Side-chain substitutions in an antibody Fv directed at a PTS EIIA type-4 domain-containing protein

The target was a PTS EIIA type-4 domain-containing protein from Peptostreptococcaceae.

Target sequence: MYGVIIAAHGGYSTGIYSGLKLVCGEIENLRVVDYLENQTYEQLDANLKKAYEECNAYEGVIFIADLLGGIPFSRCALNFGHIDNVRVLAGLNFSMLYSAAVIEPSGDMDKDIENILNIGKAGITVYKAN

Starting Fv, with heavy and light chains each numbered sequentially: VH: QVQLKESGPGLVAPSQSLSITCTVSGFSLTKNEINWVRQPPEKGLEWLGMISPAGETHYNSALKSRLSITKDNSKSQVFLKMNSLQTDDTARYYCAMRDETINALYWGQGTLVTVSA VL: NIMMTQSPSSLAVSAGEKVTMSCKSSQSLSLPSGKGLFFAWYQQKPGQSPKLLIYWASTRYSGVPDRFTGSGSGTDFTLTINSVQTEDLAVYYCHQNFDKSTFGGGTKLEIK

Predicted starting complex, target first:
């Protein structure tokens, strides 16, 4: 199992996890970090570090942020991006999050991340009746 | 549309303090980080510091003992104070908004501050 | 602190010529994929404030002509102007915003 840490603006992390729980029930390897309007970067960093420490028993840690290059993403990259068994993803959506939470580590984390990203992208489409 | 306008004293004597006001429109200070940058005549850009949406400040380490950045969200204003001015603090002073979606800056027009006896 | 080193400090070319300028950072500014997320180029024309030219190392900002091309990743970044126009007279600055902002020293472009 990988630890999964969601880091997103406002209540997005809490909200998407609420939706995921409706489908999957409780997910023990997942941590939620919200970046709130009145929160300092140092407070966000502290919350990210606490979530990371709670994931120390897992084979690696996947951070998933909402906005590529946004504050949640950038703080994750700055604080954890140098660690060998950590990956920092962006473009949070339901399919990506579900895949990250349930994936069995293959022994090749980069391959596992590629699969998670592909599942997230495959869930982004348009319906046309004709 | 995003706009930033700096207003400063123009001329300041050495050893005195500088106060510059950045007035913004088209965005909220509760959602956007503001940066301060200066440019001495015929020289490059020097980052001074920033204030986050929450009011957290970070400063250029070489200058931090002389700098203070504050804001008034309700007035859409950000304030730069710099103490103990010397003639080499003569520069055009800019405020800039960081656009989080592209990781880049929108700039004000700048205000010239001359430090002269 | 992340240092940004630009070269050359100045150059002069004739209109229509190709120009290339370099910026090197003391630390990587790219994602593992090579995407230069934390790197930007600014153009400053005489008497004006800096204007965004390129963000994410290679993405042109809205309204920027196709002759401007940003490239590079990691620590090495390049701005290319394929056919210089007289209105391109400016100083060009590279910028990082990964860990506190820093700017390169600038490259002054003159048109002969």
């Amino acid at each position: 199992m990988y630890g999964v840490i969601i880091a997103a603006h406002g209540g997005y992390s809490t909200g998407i996890y609420s939706g995921l729980k409706l489908v999957c029930g409780e997910i023990e390897n997942l941590r939620v970090v919200d970046y709130l309007e009145n929160q300092t970067y140092e407070q966000l960093d502290a919350n990210l570090k606490k979530a990371y420490e709670e994931c120390n028993a897992y084979e690696g840690v996947i951070f998933i942020a909402d906005l590529l290059g946004g504050i949640p993403f950038s703080r994750c990259a700055l604080n954890f991006g140098h660690i060998d068994n950590v990956r920092v993803l962006a473009g949070l959506n339901f399919s990506m999050l579900y895949s990250a939470a349930v994936i069995e580590p293959s022994g090749d984390m980069d391959k596992d991340i590629e699969n998670i990203l592909n599942i997230g992208k495959a869930g982004i489409t348009v319906y046309k009746a004709n | 549309q995003v706009q930033l306008k700096e207003s400063g004293p123009g001329l300041v004597a050495p050893s005195q303090s500088l106060s510059i006001t950045c007035t913004v429109s088209g965005f909220s200070l509760t959602k956007n980080e503001i940066n301060w940058v200066r440019q001495p005549p015929e020289k490059g850009l020097e980052w001074l510091g920033m204030i986050s949406p929450a009011g957290e400040t970070h400063y250029n380490s070489a200058l931090k003992s002389r700098l203070s950045i504050t804001k008034d969200n309700s007035k859409s204003q950000v304030f730069l104070k710099m103490n103990s001015l010397q003639t080499d603090d003569t520069a055009r002073y800019y405020c800039a908004m960081r656009d989080e979606t592209i990781n880049a800056l929108y700039w004000g027009q700048g205000t010239l501050v001359t430090v002269s006896a | 602190n992340i240092m940004m080193t630009q070269s050359p400090s100045s150059l002069a070319v004739s209109a229509g010529e190709k120009v290339t300028m370099s910026c090197k950072s003391s630390q990587s500014l790219s994602l593992p994929s090579g995407k230069g997320l934390f790197f930007a180029w600014y153009q400053q024309k005489p008497g004006q404030s800096p204007k965004l030219l390129i963000y994410w190392a290679s993405t042109r900002y809205s309204g920027v002509p196709d002759r401007f091309t940003g490239s590079g990743s990691g620590t090495d970044f390049t701005l290319t102007i394929n056919s210089v126009q007289t209105e391109d007279l400016a100083v060009y600055y590279c910028h990082q915003n990964f860990d506190k902002s820093t700017f390169g020293g600038g490259t002054k472009l003159e048109i002969k």

All structures and binding effects described here were predicted by computation, and none was measured.

The first variant combined heavy A54E with light L31N. Heavy A54 had rested against the target loop residues N38, Q39 and T40, and light L31 against target F73. Relative to the parent sequence, predicted binding deteriorated sharply. No reliable pose emerged, so new contacts could not be assigned. A glutamate may have been too large for the space beside the loop, or an asparagine too polar for the phenyl ring, but the two effects could not be separated.

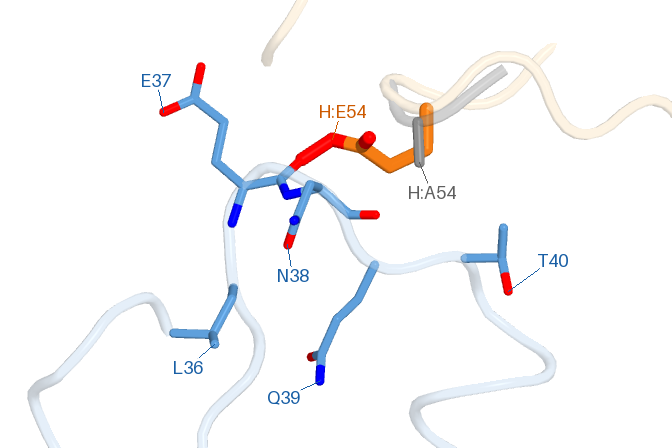
Heavy A54E beside target N38, Q39 and T40, with the old side chain in gray, the new one in orange and target residues in blue. Each close-up shows one of several predicted models, with close polar atoms joined by dashes; the text counts only contacts that most of the models share.

Heavy P53V and heavy E56Q were introduced together. P53 had only grazed target Y35 and Y41. E56 had lain against target T40 and Y41 and hydrogen-bonded to the backbone of Y41 and E42, close to the like charge of E42. With these substitutions, the modelled hold on the target loosened greatly, and the Fv could not be placed with confidence. Removing the proline may have altered the shape of CDR-H2, and the amide may have bonded differently from the carboxylate.

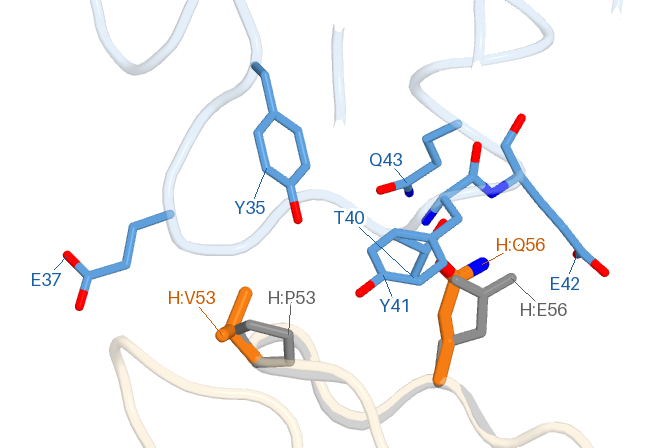
Heavy P53V and E56Q, laid onto the parent pose, near target Y35, T40, Y41 and E42.

The binder was next changed by heavy E56L alone, at the glutamate that bonded to the backbone of target Y41 and E42. What followed was a severe impairment of predicted binding, with no dependable pose. Leucine removed the possible repulsion from E42, but its side chain could not form hydrogen bonds. In this parent, polar contact with the target backbone apparently mattered more than the neighboring charge.

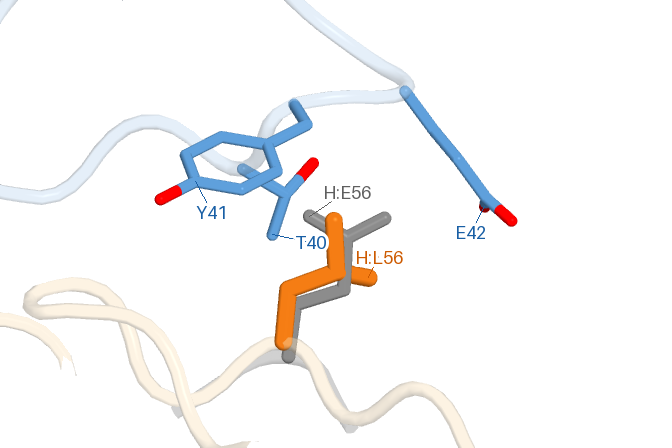
Heavy E56L, laid onto the parent pose, beside target T40, Y41 and E42.

Heavy E100D shortened a CDR-H3 residue that had hydrogen-bonded to target H9 and the backbone of I71 while fitting against H9, L67, G70 and I71. The computed verdict was strongly detrimental, and no convincing complex was obtained. Because aspartate retained the charge and lacked only a methylene group, the likely problem was reach. The carboxylate seemed to need the full length of glutamate to meet its partners.

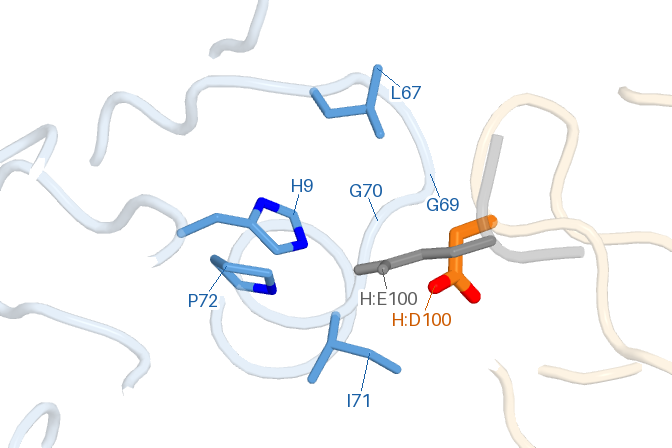
Heavy E100D among target H9, L67, G70 and I71.

Another variant paired heavy E33I with heavy N103S. E33 had formed a hydrogen bond with target Y41, whereas N103 had made only marginal contact with target G69 and S74. This binder was predicted to underperform the parent sequence by a wide margin, and its position on the target was uncertain. The inability of isoleucine to bond to the tyrosine was a plausible cause, although a contribution from the serine could not be excluded.

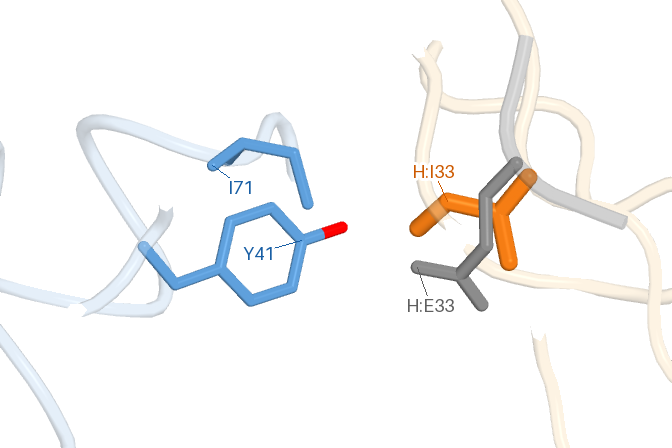
Heavy E33I near target Y41 and I71.

Heavy R98Q replaced an arginine that had brushed target G69, I71 and S74. The predicted result was probably a wash. The glutamine made no persistent contact with the target, which suggested that the arginine had contributed little in this setting. The parent sequence was retained.

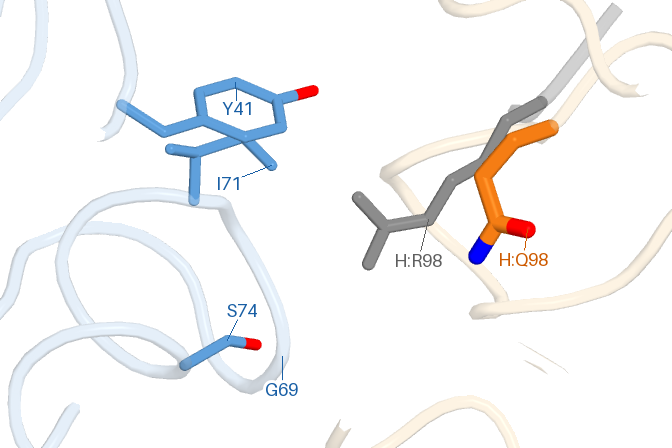
Heavy R98Q near target G69, I71 and S74.

Heavy E56P was then combined with heavy N103H, replacing the glutamate bonded to the backbone of target Y41 and E42 and the asparagine at the edge of target G69 and S74. Relative to the parent sequence, computed binding fell steeply, and no trustworthy pose remained. Proline, like leucine, could not supply the hydrogen bonds of E56, and it may also have distorted the loop. The effect of the bulkier histidine was not isolated.

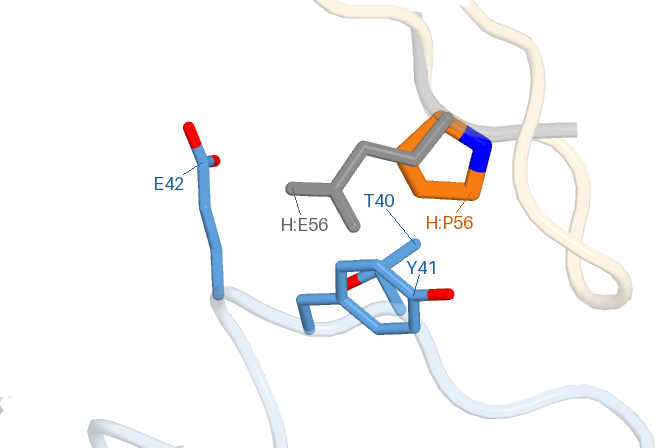
Heavy E56P, laid onto the parent pose, beside target T40, Y41 and E42.

The next variant carried heavy T30V and light F98L. Heavy T30 had scarcely reached target E37, while light F98 had covered the helical target residues A77 and L78. With this pair, the predicted hold on the target loosened. The valine had no stable contact, and the leucine touched L78 but no longer A77, which was met instead by light F38. A broad aromatic ring may have covered this nonpolar surface better than leucine did, although the valine could have shared in the loss.

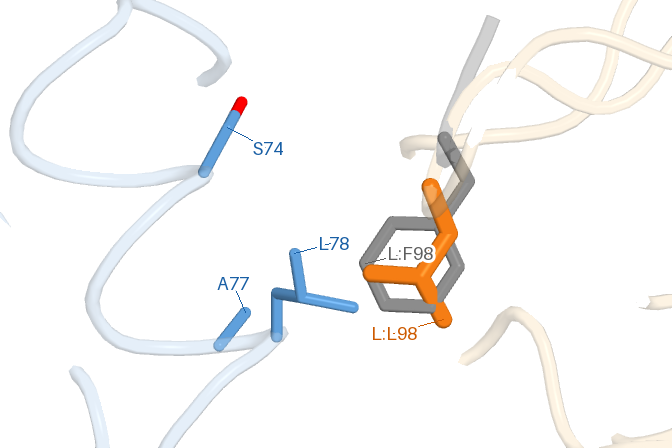
Light F98L beside target S74, A77 and L78.

The binder was then changed by heavy E100L and light L37Y. Heavy E100 had bonded to target H9 and the I71 backbone, and light L37 had nestled against target L68, G69 and F73. A large impairment of predicted binding followed, with no well-defined pose. Leucine lacked both the reach and the polar end of glutamate, so the result agreed with that for E100D. Tyrosine may also have crowded the light-chain site, but it was not tested alone.

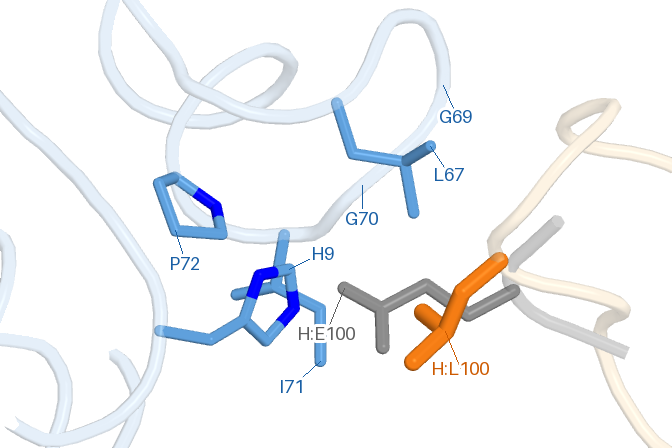
Heavy E100L among target H9, L67, G70 and I71.

Heavy K31S altered a CDR-H1 lysine that had no lasting contact with the target. The computed verdict was that the substitution was essentially inconsequential. The serine did not engage the target either, so neither length nor charge appeared important here. The starting design remained the parent sequence.

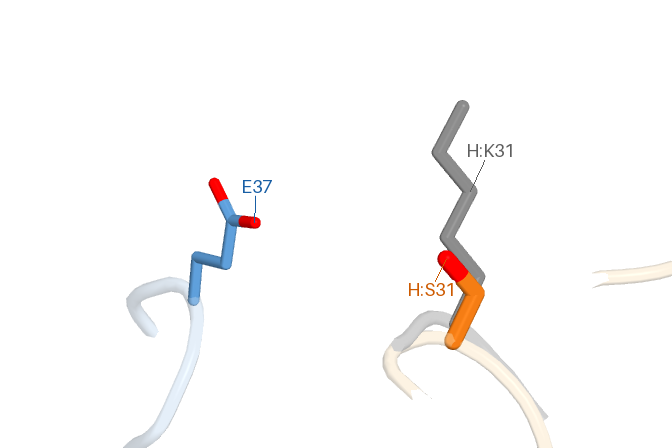
Heavy K31S with target E37.

Heavy S52E placed a longer, acidic side chain where serine had lain against target Y41. This variant was predicted to outbind the parent sequence. E52 kept the packing and added a hydrogen bond to the Y41 backbone, while heavy E56 gave up its contact with Y41 and its bond to the E42 backbone. The backbone of Y41 thus changed partners, and position 52 may have offered the better approach to it. S52E was carried forward.

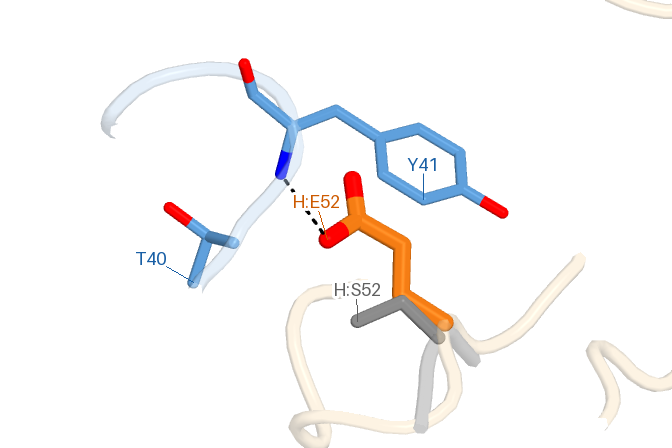
Heavy S52E beside target T40 and Y41.

On this background, heavy M50F was combined with heavy N103T. M50 had leaned on target Y41, and N103 had just reached target G69. The prediction was a probable improvement. F50 remained against Y41, and T103 lightly touched target L68 and G69. A rigid aromatic ring may have supported the tyrosine better than flexible methionine, and the compact threonine may have suited the glycine-rich loop. Neither could be credited separately, and both entered the parent sequence.

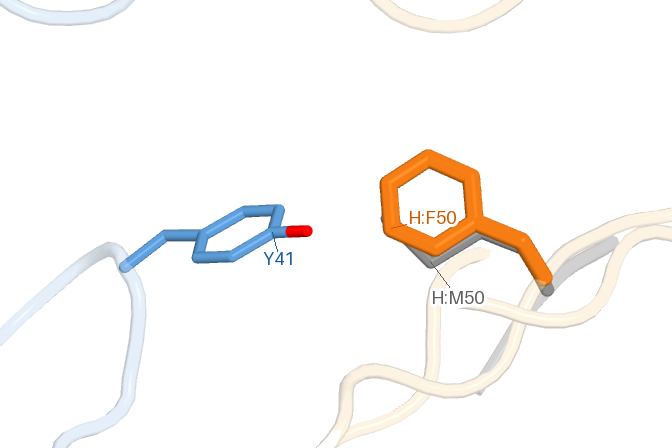
Heavy M50F beside target Y41.

Heavy E33D and heavy E56Q were examined next. E33 had hydrogen-bonded to target Y41, and E56 by this stage rested only on target T40. Relative to the parent sequence, predicted binding persisted about unchanged. D33 preserved the bond to Y41 and also packed against it, while Q56 stayed on T40 and hydrogen-bonded to T40 and E42. Light L37 gained contact with target G69, but light F38 lost target A77 and light W56 lost target L68.

Gains and losses may have cancelled, and the pair was not retained. Position 33 evidently accepted a shorter acid, unlike heavy position 100. The tolerance of E56Q contrasted with its earlier pairing with P53V, either because the proline substitution had caused that loss or because E52 now held the Y41 backbone.

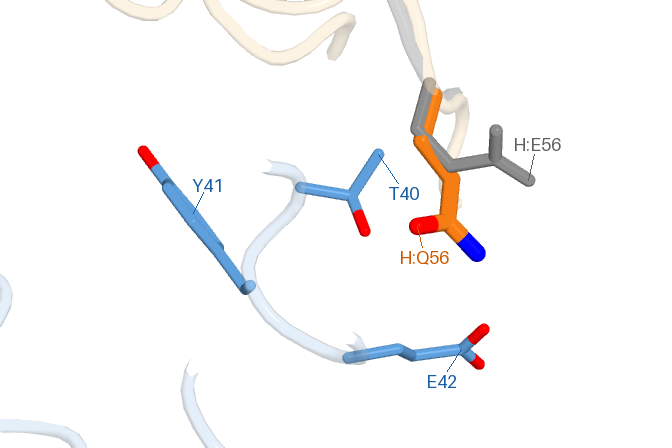
Heavy E56Q beside target T40, Y41 and E42.

A further variant joined heavy E52V with light D99I. Heavy E52 had packed against target Y41 and bonded to its backbone, and light D99 had touched target L78. With these substitutions, the modelled hold on the target weakened. Both new residues kept the packing, but V52 could not form the hydrogen bond, and heavy E56 resumed its contacts with Y41 and the E42 backbone. Contacts were also lost between heavy P53 and Y41, light F38 and A77, and light W56 and L68. The return to the earlier bonding pattern supported a preference for glutamate at position 52, though the isoleucine may have contributed to the decline. The parent sequence was kept.

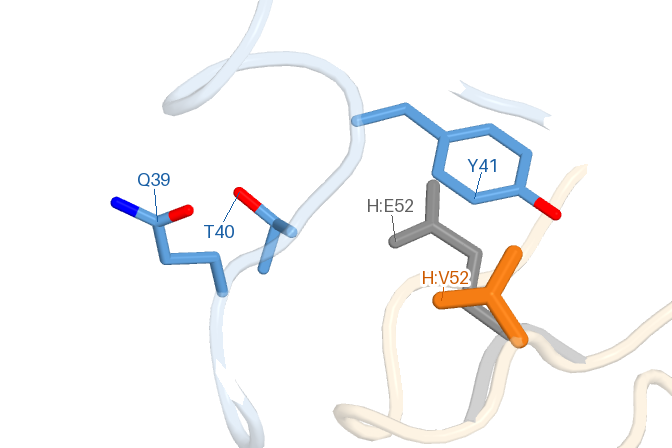
Heavy E52V near target Q39, T40 and Y41.

The binder was also changed by light F39L and light N97V, at positions where neither original residue had consistently touched the target. What followed was an enhancement of predicted binding. The new side chains likewise made no steady contact, but heavy R98 gained a hydrogen bond to target S74. The substitutions may have adjusted packing within the Fv and so repositioned CDR-H3, although the contacts did not establish this. Both were retained.

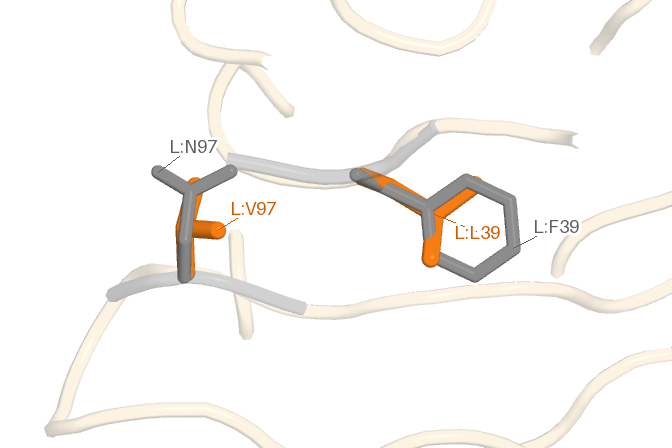
Light F39L and N97V, with no target residue close enough to be drawn.

This variant was the best overall, with a confidently modelled interface and far better predicted binding than the starting design. It carried heavy M50F, S52E and N103T together with light F39L and N97V.

Final sequence: VH: QVQLKESGPGLVAPSQSLSITCTVSGFSLTKNEINWVRQPPEKGLEWLGFIEPAGETHYNSALKSRLSITKDNSKSQVFLKMNSLQTDDTARYYCAMRDETITALYWGQGTLVTVSA VL: NIMMTQSPSSLAVSAGEKVTMSCKSSQSLSLPSGKGLFLAWYQQKPGQSPKLLIYWASTRYSGVPDRFTGSGSGTDFTLTINSVQTEDLAVYYCHQVFDKSTFGGGTKLEIK

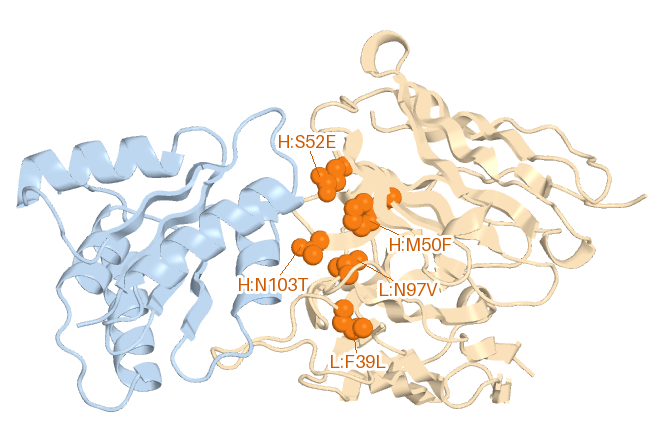
The final complex, with the target in pale blue, the binder in pale orange and side chains that differ from the start as orange spheres.

Taken together, the predictions favored a binder that surrounded target Y41 and reached target H9. Around Y41, they favored an acid at heavy 33 for hydrogen bonding, glutamate at heavy 52 for the backbone, and packing from heavy F50 and P53. Heavy A54 lay along target N38 to T40, and heavy 56 accepted glutamate or, in the later background, glutamine. Heavy 100 appeared to need glutamate to span H9 and the I71 backbone. Nearby, heavy T103 bonded to the target G69 backbone and heavy R98 to target S74 in the final model. The largely nonpolar surface of target L68, F73, A77 and L78 was covered mainly by leucines and aromatic residues, namely light L31, L37, F38, W56 and F98.

The predictions argued against shortening heavy E100 or replacing the hydrogen-bonding residues at heavy 33, 52, 56 and 100 with nonpolar ones. Less certainly, because these substitutions came in pairs, they disfavored a large acid at heavy 54, loss of heavy P53, a polar residue at light 31, and loss of the ring at light 98. They also suggested that positions supporting the loops from within were worth varying even when they did not touch the target.